Substitutions in a nanobody against a Virgibacillus glutaredoxin family protein

Target, a glutaredoxin family protein from Virgibacillus: MNERNVIVYVSDDCSQCDKLLAHLNTLNVNFQTKNVSENHEYMEQLQEKGVFGTPVTFVDDQMVLGLQKNKINRILSAGNQGSTFFSSEYGSY

Starting nanobody, numbered sequentially along the chain: EVQLVESGGGLVQAGESLRLSCAASGSISNIKIMGWYRQPPGKQREGVAAIDDDGFTMYAESVKGRFAISKANAKNTVYLQMNSLRPEDTAVYYCKVVTSTGSYWGQGTQVTVSS

Predicted structure:
Amino acid sequence: MNERNVIVYVSDDCSQCDKLLAHLNTLNVNFQTKNVSENHEYMEQLQEKGVFGTPVTFVDDQMVLGLQKNKINRILSAGNQGSTFFSSEYGSY
Amino acid sequence: EVQLVESGGGLVQAGESLRLSCAASGSISNIKIMGWYRQPPGKQREGVAAIDDDGFTMYAESVKGRFAISKANAKNTVYLQMNSLRPEDTAVYYCKVVTSTGSYWGQGTQVTVSS
Repeated sequence: MNERNVIVYVSDDCSQCDKLLAHLNTLNVNFQTKNVSENHEYMEQLQEKGVFGTPVTFVDDQMVLGLQKNKINRILSAGNQGSTFFSSEYGSY
Repeated sequence: EVQLVESGGGLVQAGESLRLSCAASGSISNIKIMGWYRQPPGKQREGVAAIDDDGFTMYAESVKGRFAISKANAKNTVYLQMNSLRPEDTAVYYCKVVTSTGSYWGQGTQVTVSS
């Protein structure tokens, strides 16, 4: 339902990454995962974007460092003009 | 344009500390992220620490607990406190600033840690 381009960079053995992915799953948002532990090119992409740790979420061109659930929710809500509340993310607004 | 001026590098002994600073000037509205990168001899540039506009910090695993990033918003300045330095921390350290319109790099400052 959401039309945003959401990309999450993650790494192996990353508990904050696991929590972030669980959060995104509750938002009913399509997203891609890029694991920097599995593909060196993803590590290079992070460096070019000025990011060097995981998790990192990109919503379109907006970058969110680490596990910042409320910041992700704010960015998604701003792009969904006229949207009210997501039932799966109550309290994040 | 954004101009970045780094300072604080130098030669120190293992176990000692250094404090880097980077002042941003010019067209600097809408700073989203300020951070530090380093390029060790013969290696690719790697991220060290970043701080976003909400004050959230992120560190490379290799420096967690030893390095601390902070900023002074009124001065558009980011700092990197580097404690318990090791020879493998030897690198050129670069400041990076990400704004809503682009990203900008400093010229780099050399940090050399002798064993």

All structures and outcomes below were computed, with each effect taken from a comparison of predicted interfaces and nothing measured.

1. F56Y+M58Y scored below the starting design. In the nanobody's CDR2, F56 had rested on target L65, G66 and Q68, and M58 on target F52, G53 and T54. The two tyrosines gave no reliable pose, so their contacts are unknown, though extra bulk and hydroxyl groups may have suited this surface poorly.

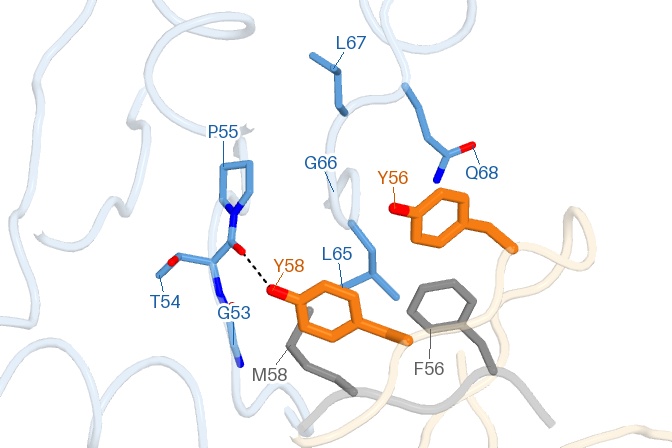
F56Y+M58Y near target G53, T54, L65 and Q68, with old side chains in gray, new ones in orange and target residues in blue. The close-ups each come from a single predicted structure, whose polar contacts are dashed; only those that persist from model to model count as bonds in the text.

2. K32Q+D54W was predicted to strengthen binding and became the parent sequence. In CDR1, K32 had lacked a steady contact, whereas Q32 hydrogen-bonded to the backbone of target D61. At position 54, salt bridges to target K71 and R74 gave way to tryptophan packing against both, plus N70. A broad ring can cover long basic side chains well, but either substitution could have supplied the gain.

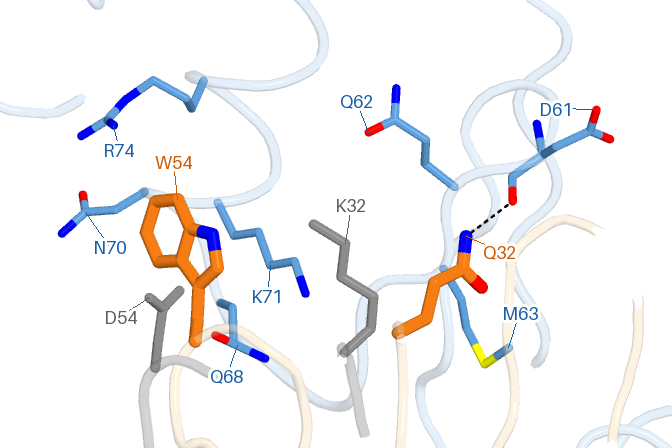
K32Q+D54W with target D61, N70, K71 and R74.

3. F56T+M58I ranked far worse than the parent sequence. F56 and M58 had together covered a patch including target F52, G53, L65 and G66, and the model could not place the variant with confidence. Short, beta-branched side chains probably lacked the reach of the originals.

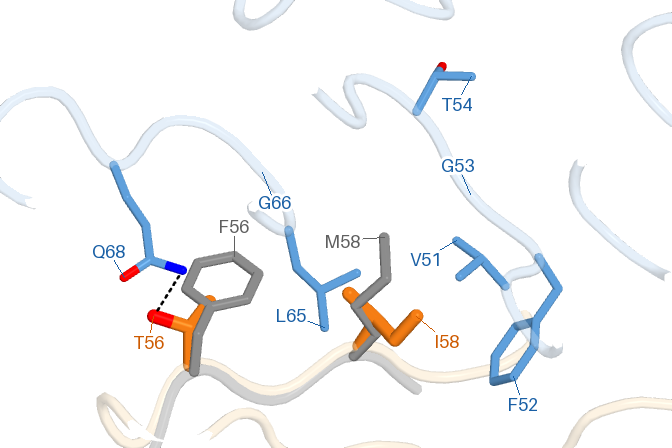
F56T+M58I with target F52, G53, L65 and G66.

4. Predicted affinity was lower with D53S+F56Y. Y56 kept the phenylalanine's contacts, but S53 only grazed target K71, where aspartate had formed a salt bridge. Framework Y37 also lost its hydrogen bond to the backbone of target V51. Added packing by the nanobody's A50 and M58 apparently did not compensate.

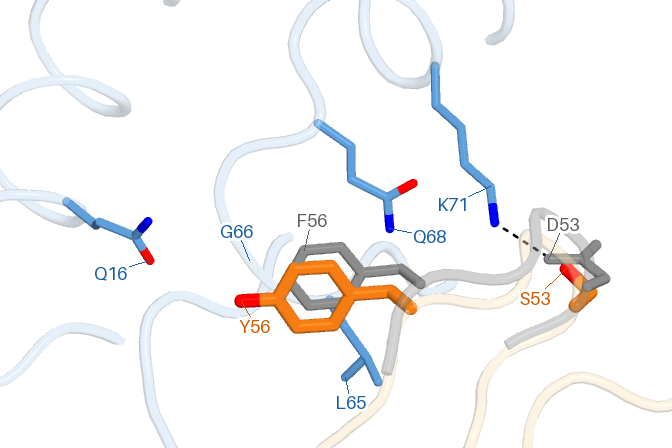
D53S+F56Y with target L65, G66, Q68 and K71.

5. Q32N+F56L was less likely to bind, by the model, and yielded no dependable pose. Asparagine may have been too short for Q32's hydrogen bond to target D61, and leucine lacked the flat ring that had lain across target L65, G66 and Q68.

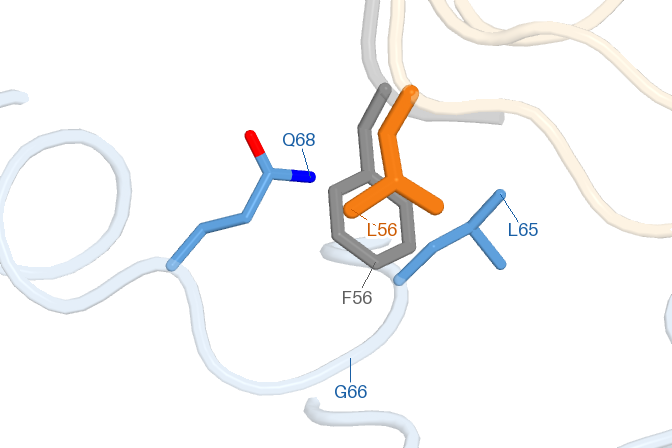
F56L with target L65, G66 and Q68.

6. D53S+W54D scored below the parent sequence. Restoring D54 brought back salt bridges to target K71 and R74, but removed the tryptophan's packing, while S53 again gave up its own bridge to K71. The nanobody's D52 also slipped off target L65. With two changes, this did not settle the tryptophan's value.

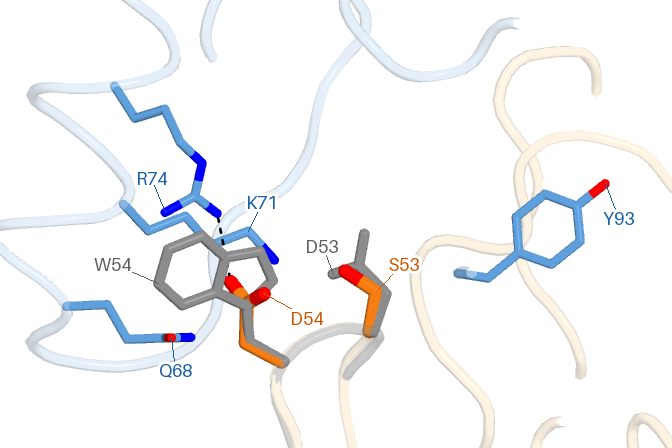
D53S+W54D with target Q68, K71 and R74, the old binder overlaid on the new pose.

7. Q32R+D52E was predicted to weaken binding sharply. D52 in CDR2 had packed on target L65, hydrogen-bonded to Q68 and formed a salt bridge with K71. No trustworthy pose emerged. Glutamate kept the charge, so its extra length may have mattered, as may the bulky arginine replacing Q32.

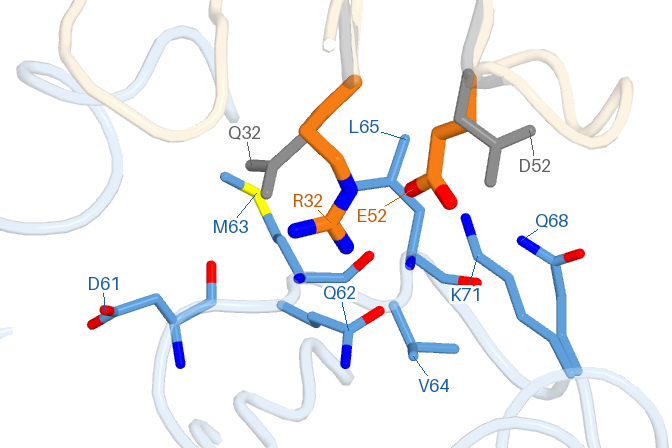
Q32R+D52E with target D61, L65, Q68 and K71, the variant overlaid on the earlier pose.

8. D52I+Y59L ranked far worse, and its placement was uncertain. Y59 had only brushed target F52, which made D52I the likelier cause: isoleucine can supply neither the hydrogen bond to target Q68 nor the charge opposite K71.

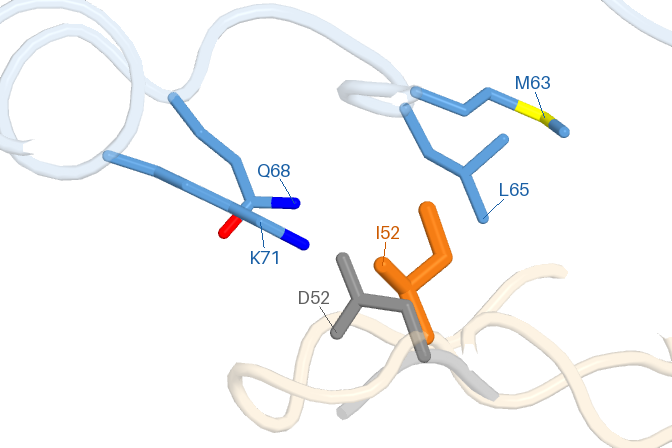
D52I with target L65, Q68 and K71, the variant overlaid on the earlier pose.

9. I33L+S100R scored far above the parent sequence and replaced it. L33 in CDR1 kept isoleucine's contacts with target M63 and L65 and also reached G50. In CDR3, S100 had made no steady contact, while the long, positive R100 packed on target D61 and Q62 and formed a salt bridge with D61. Q32 gained a backbone hydrogen bond to target M63, although Y37 and K96 each lost one. Both substitutions plausibly contributed.

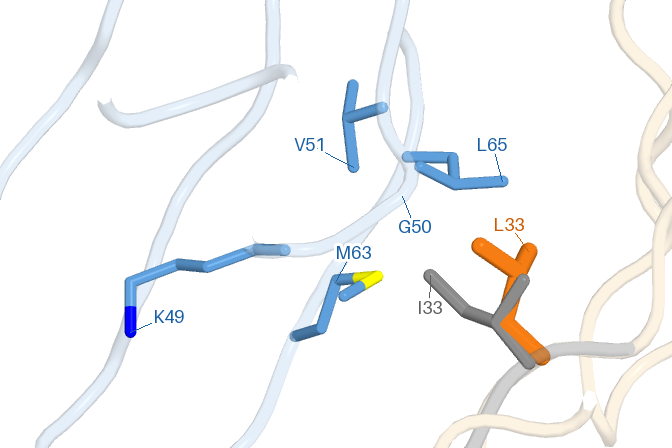
I33L with target G50, M63 and L65.

10. D53S+F56Y, repeated on the new parent sequence, again ranked worse. Y56 held the same contacts as F56, but both S53 and the unchanged D52 lacked salt bridges to target K71. W54 left target N70 and R74 and picked up I75. This suggested that the acidic pair helped hold CDR2 in position.

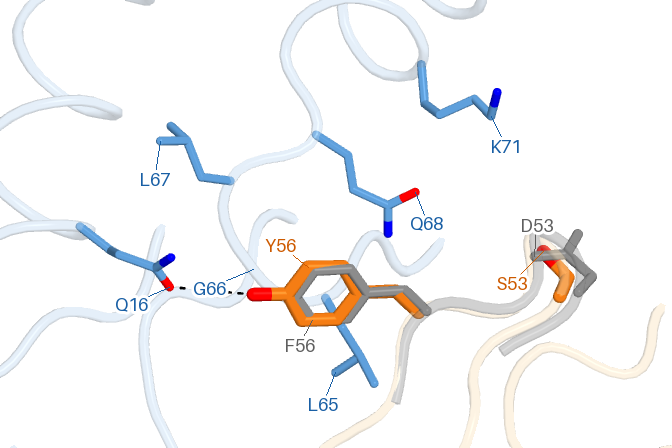
D53S+F56Y with target L65, G66, Q68 and K71.

11. With Q32V+W54E, predicted affinity was much lower. Valine's side chain could not replace the hydrogen bonds from Q32 to the backbone of target D61 and M63, and R100 lost its packing nearby. E54 touched target K71 and formed a salt bridge with R74, but covered less than tryptophan had.

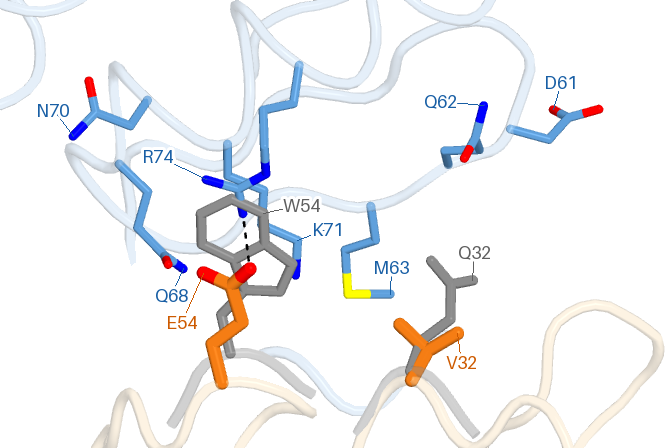
Q32V+W54E with target D61, M63, K71 and R74.

12. A50S+R100H was less likely to bind, by the model. Histidine, shorter and mostly uncharged, still touched target Q62 but lost the salt bridge to D61. In CDR2, A50 had packed against target F52, and the more polar serine made only glancing contact there.

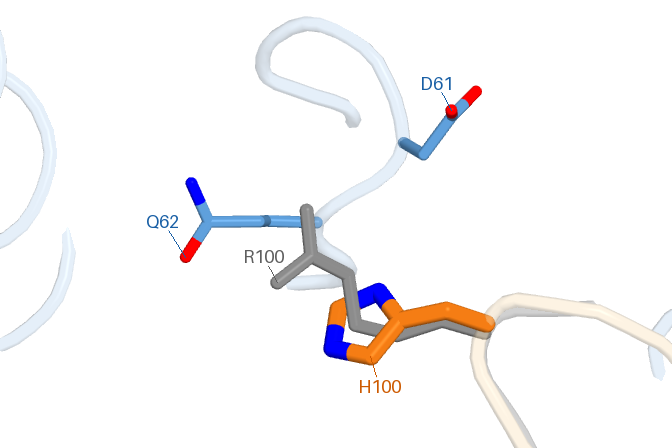
R100H with target D61 and Q62.

13. W54M+K96Q scored below the parent sequence. Methionine retained only target K71 of the tryptophan's partners, suggesting that breadth mattered more than simple hydrophobicity. In CDR3, Q96 lost the lysine's hydrogen bond to the backbone of target E48, a second possible cost.

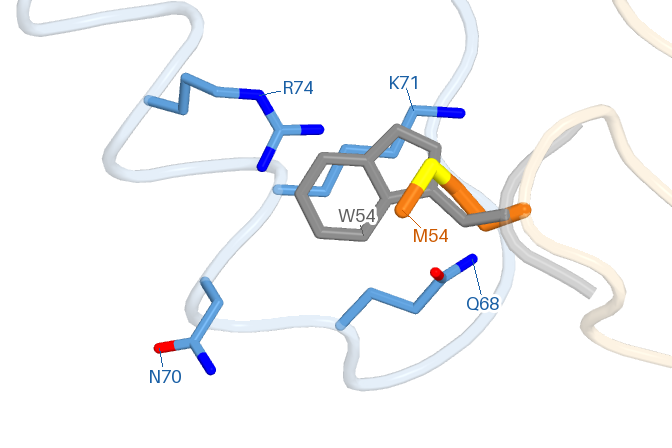
W54M with target N70, K71 and R74.

14. D52K+K96N ranked far worse and produced no convincing pose. It put a positive charge where aspartate had paired with target K71, so repulsion was a reasonable explanation. Shortening K96 may also have cost its hydrogen bond to target E48.

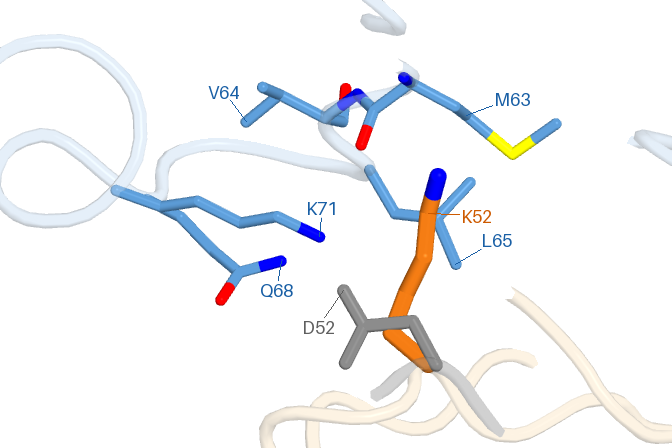
D52K with target L65, Q68 and K71, the variant overlaid on the earlier pose.

15. Predicted affinity was higher for I31L+L33F, which became the parent sequence. F33 kept leucine's contacts with target G50, M63 and L65 and added V51, which M58 stopped touching. The larger ring probably filled this nonpolar patch more fully. Position 31 had no steady contact before or after, though an indirect effect on CDR1 remained possible.

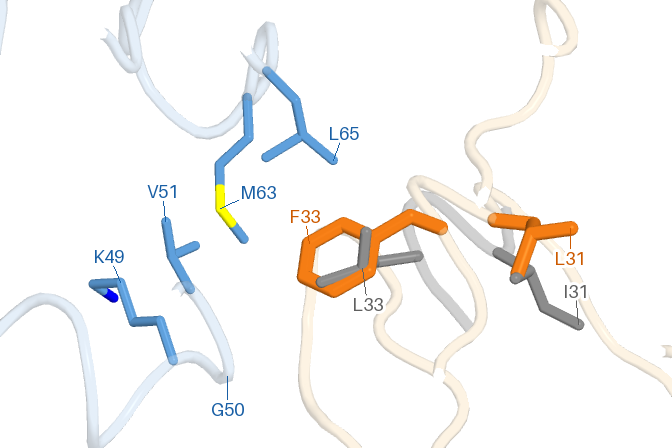
I31L+L33F with target G50, V51, M63 and L65.

16. Q32S+R100D scored far below the parent sequence. Serine was apparently too short for glutamine's backbone hydrogen bonds to target D61 and M63. D100 hardly reached D61 and carried the same charge, so both of the nanobody's holds on that stretch were gone.

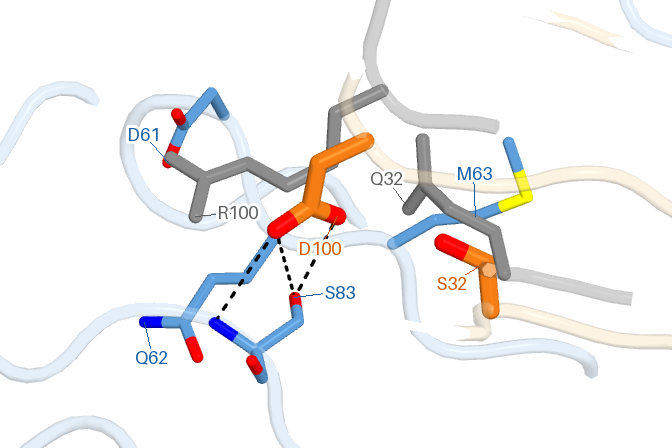
Q32S+R100D with target D61, Q62 and M63.

17. F56E+K96R was predicted to weaken binding greatly, and the pose shifted. E56 still touched target L65 and Q68 but lost G66, bringing a charge to a surface that had held a nonpolar ring. R96 gained a hydrogen bond to the backbone of target E48, which K96 had by then only skimmed, so position 56 seemed the likelier problem.

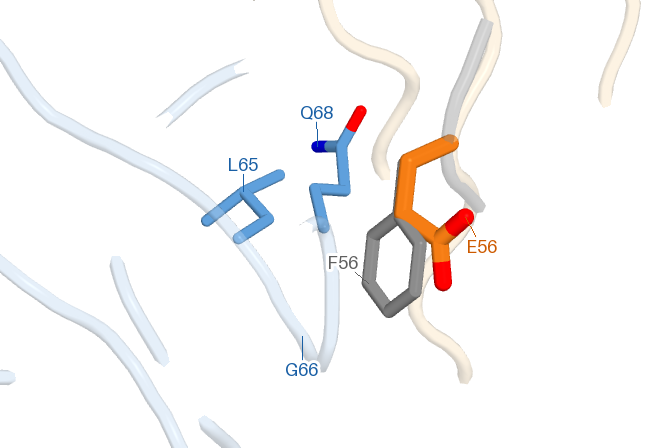
F56E with target L65, G66 and Q68, the old binder overlaid on the new pose.

18. F33Y+R100D was far less likely to bind, by the model. Y33 kept only target M63, losing G50, V51 and L65, perhaps because its hydroxyl fitted poorly there. D100 made no steady contact, and Q32 lost both backbone hydrogen bonds. The charge reversal prevented a separate verdict on tyrosine.

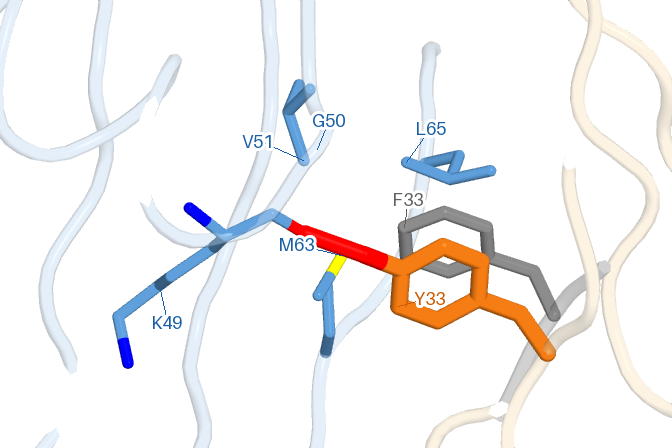
F33Y with target G50, V51, M63 and L65.

The best design came from variant 15, carried I31L+K32Q+I33F+D54W+S100R, and ranked far better than the start, with a confidently predicted interface.

Final sequence: EVQLVESGGGLVQAGESLRLSCAASGSISNLQFMGWYRQPPGKQREGVAAIDDWGFTMYAESVKGRFAISKANAKNTVYLQMNSLRPEDTAVYYCKVVTRTGSYWGQGTQVTVSS

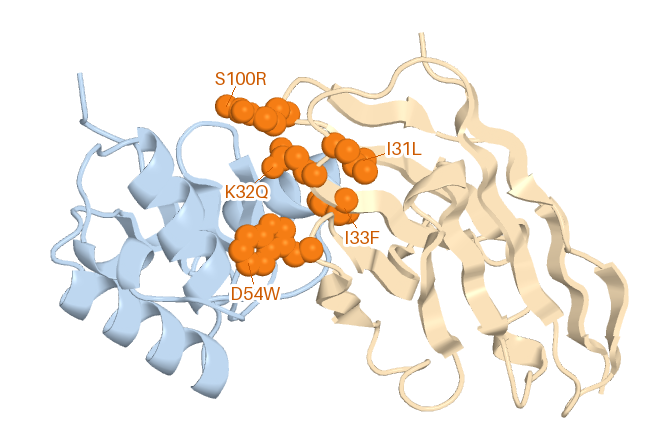
The final complex, with the target in pale blue, the nanobody in pale orange and side chains that differ from the start as orange spheres.

For this target, the predictions favor a nonpolar center flanked by matched charges, although paired substitutions leave each individual preference an inference. The center takes F33 against target G50, V51, M63 and L65, F56 across target L65, G66 and Q68, and the nanobody's Y37, A50 and M58 around target F52. One flank favors short acids at 52 and 53 facing target K71, with a broad tryptophan at 54 over target N70, K71 and R74. The other favors glutamine at 32 for the backbone of target D61 and M63, and arginine at 100 for the charge of D61.

The predictions argue against replacing either aspartate, putting an acid at 100, shortening 32, trading away the ring at 54, or placing smaller or more polar side chains at 56.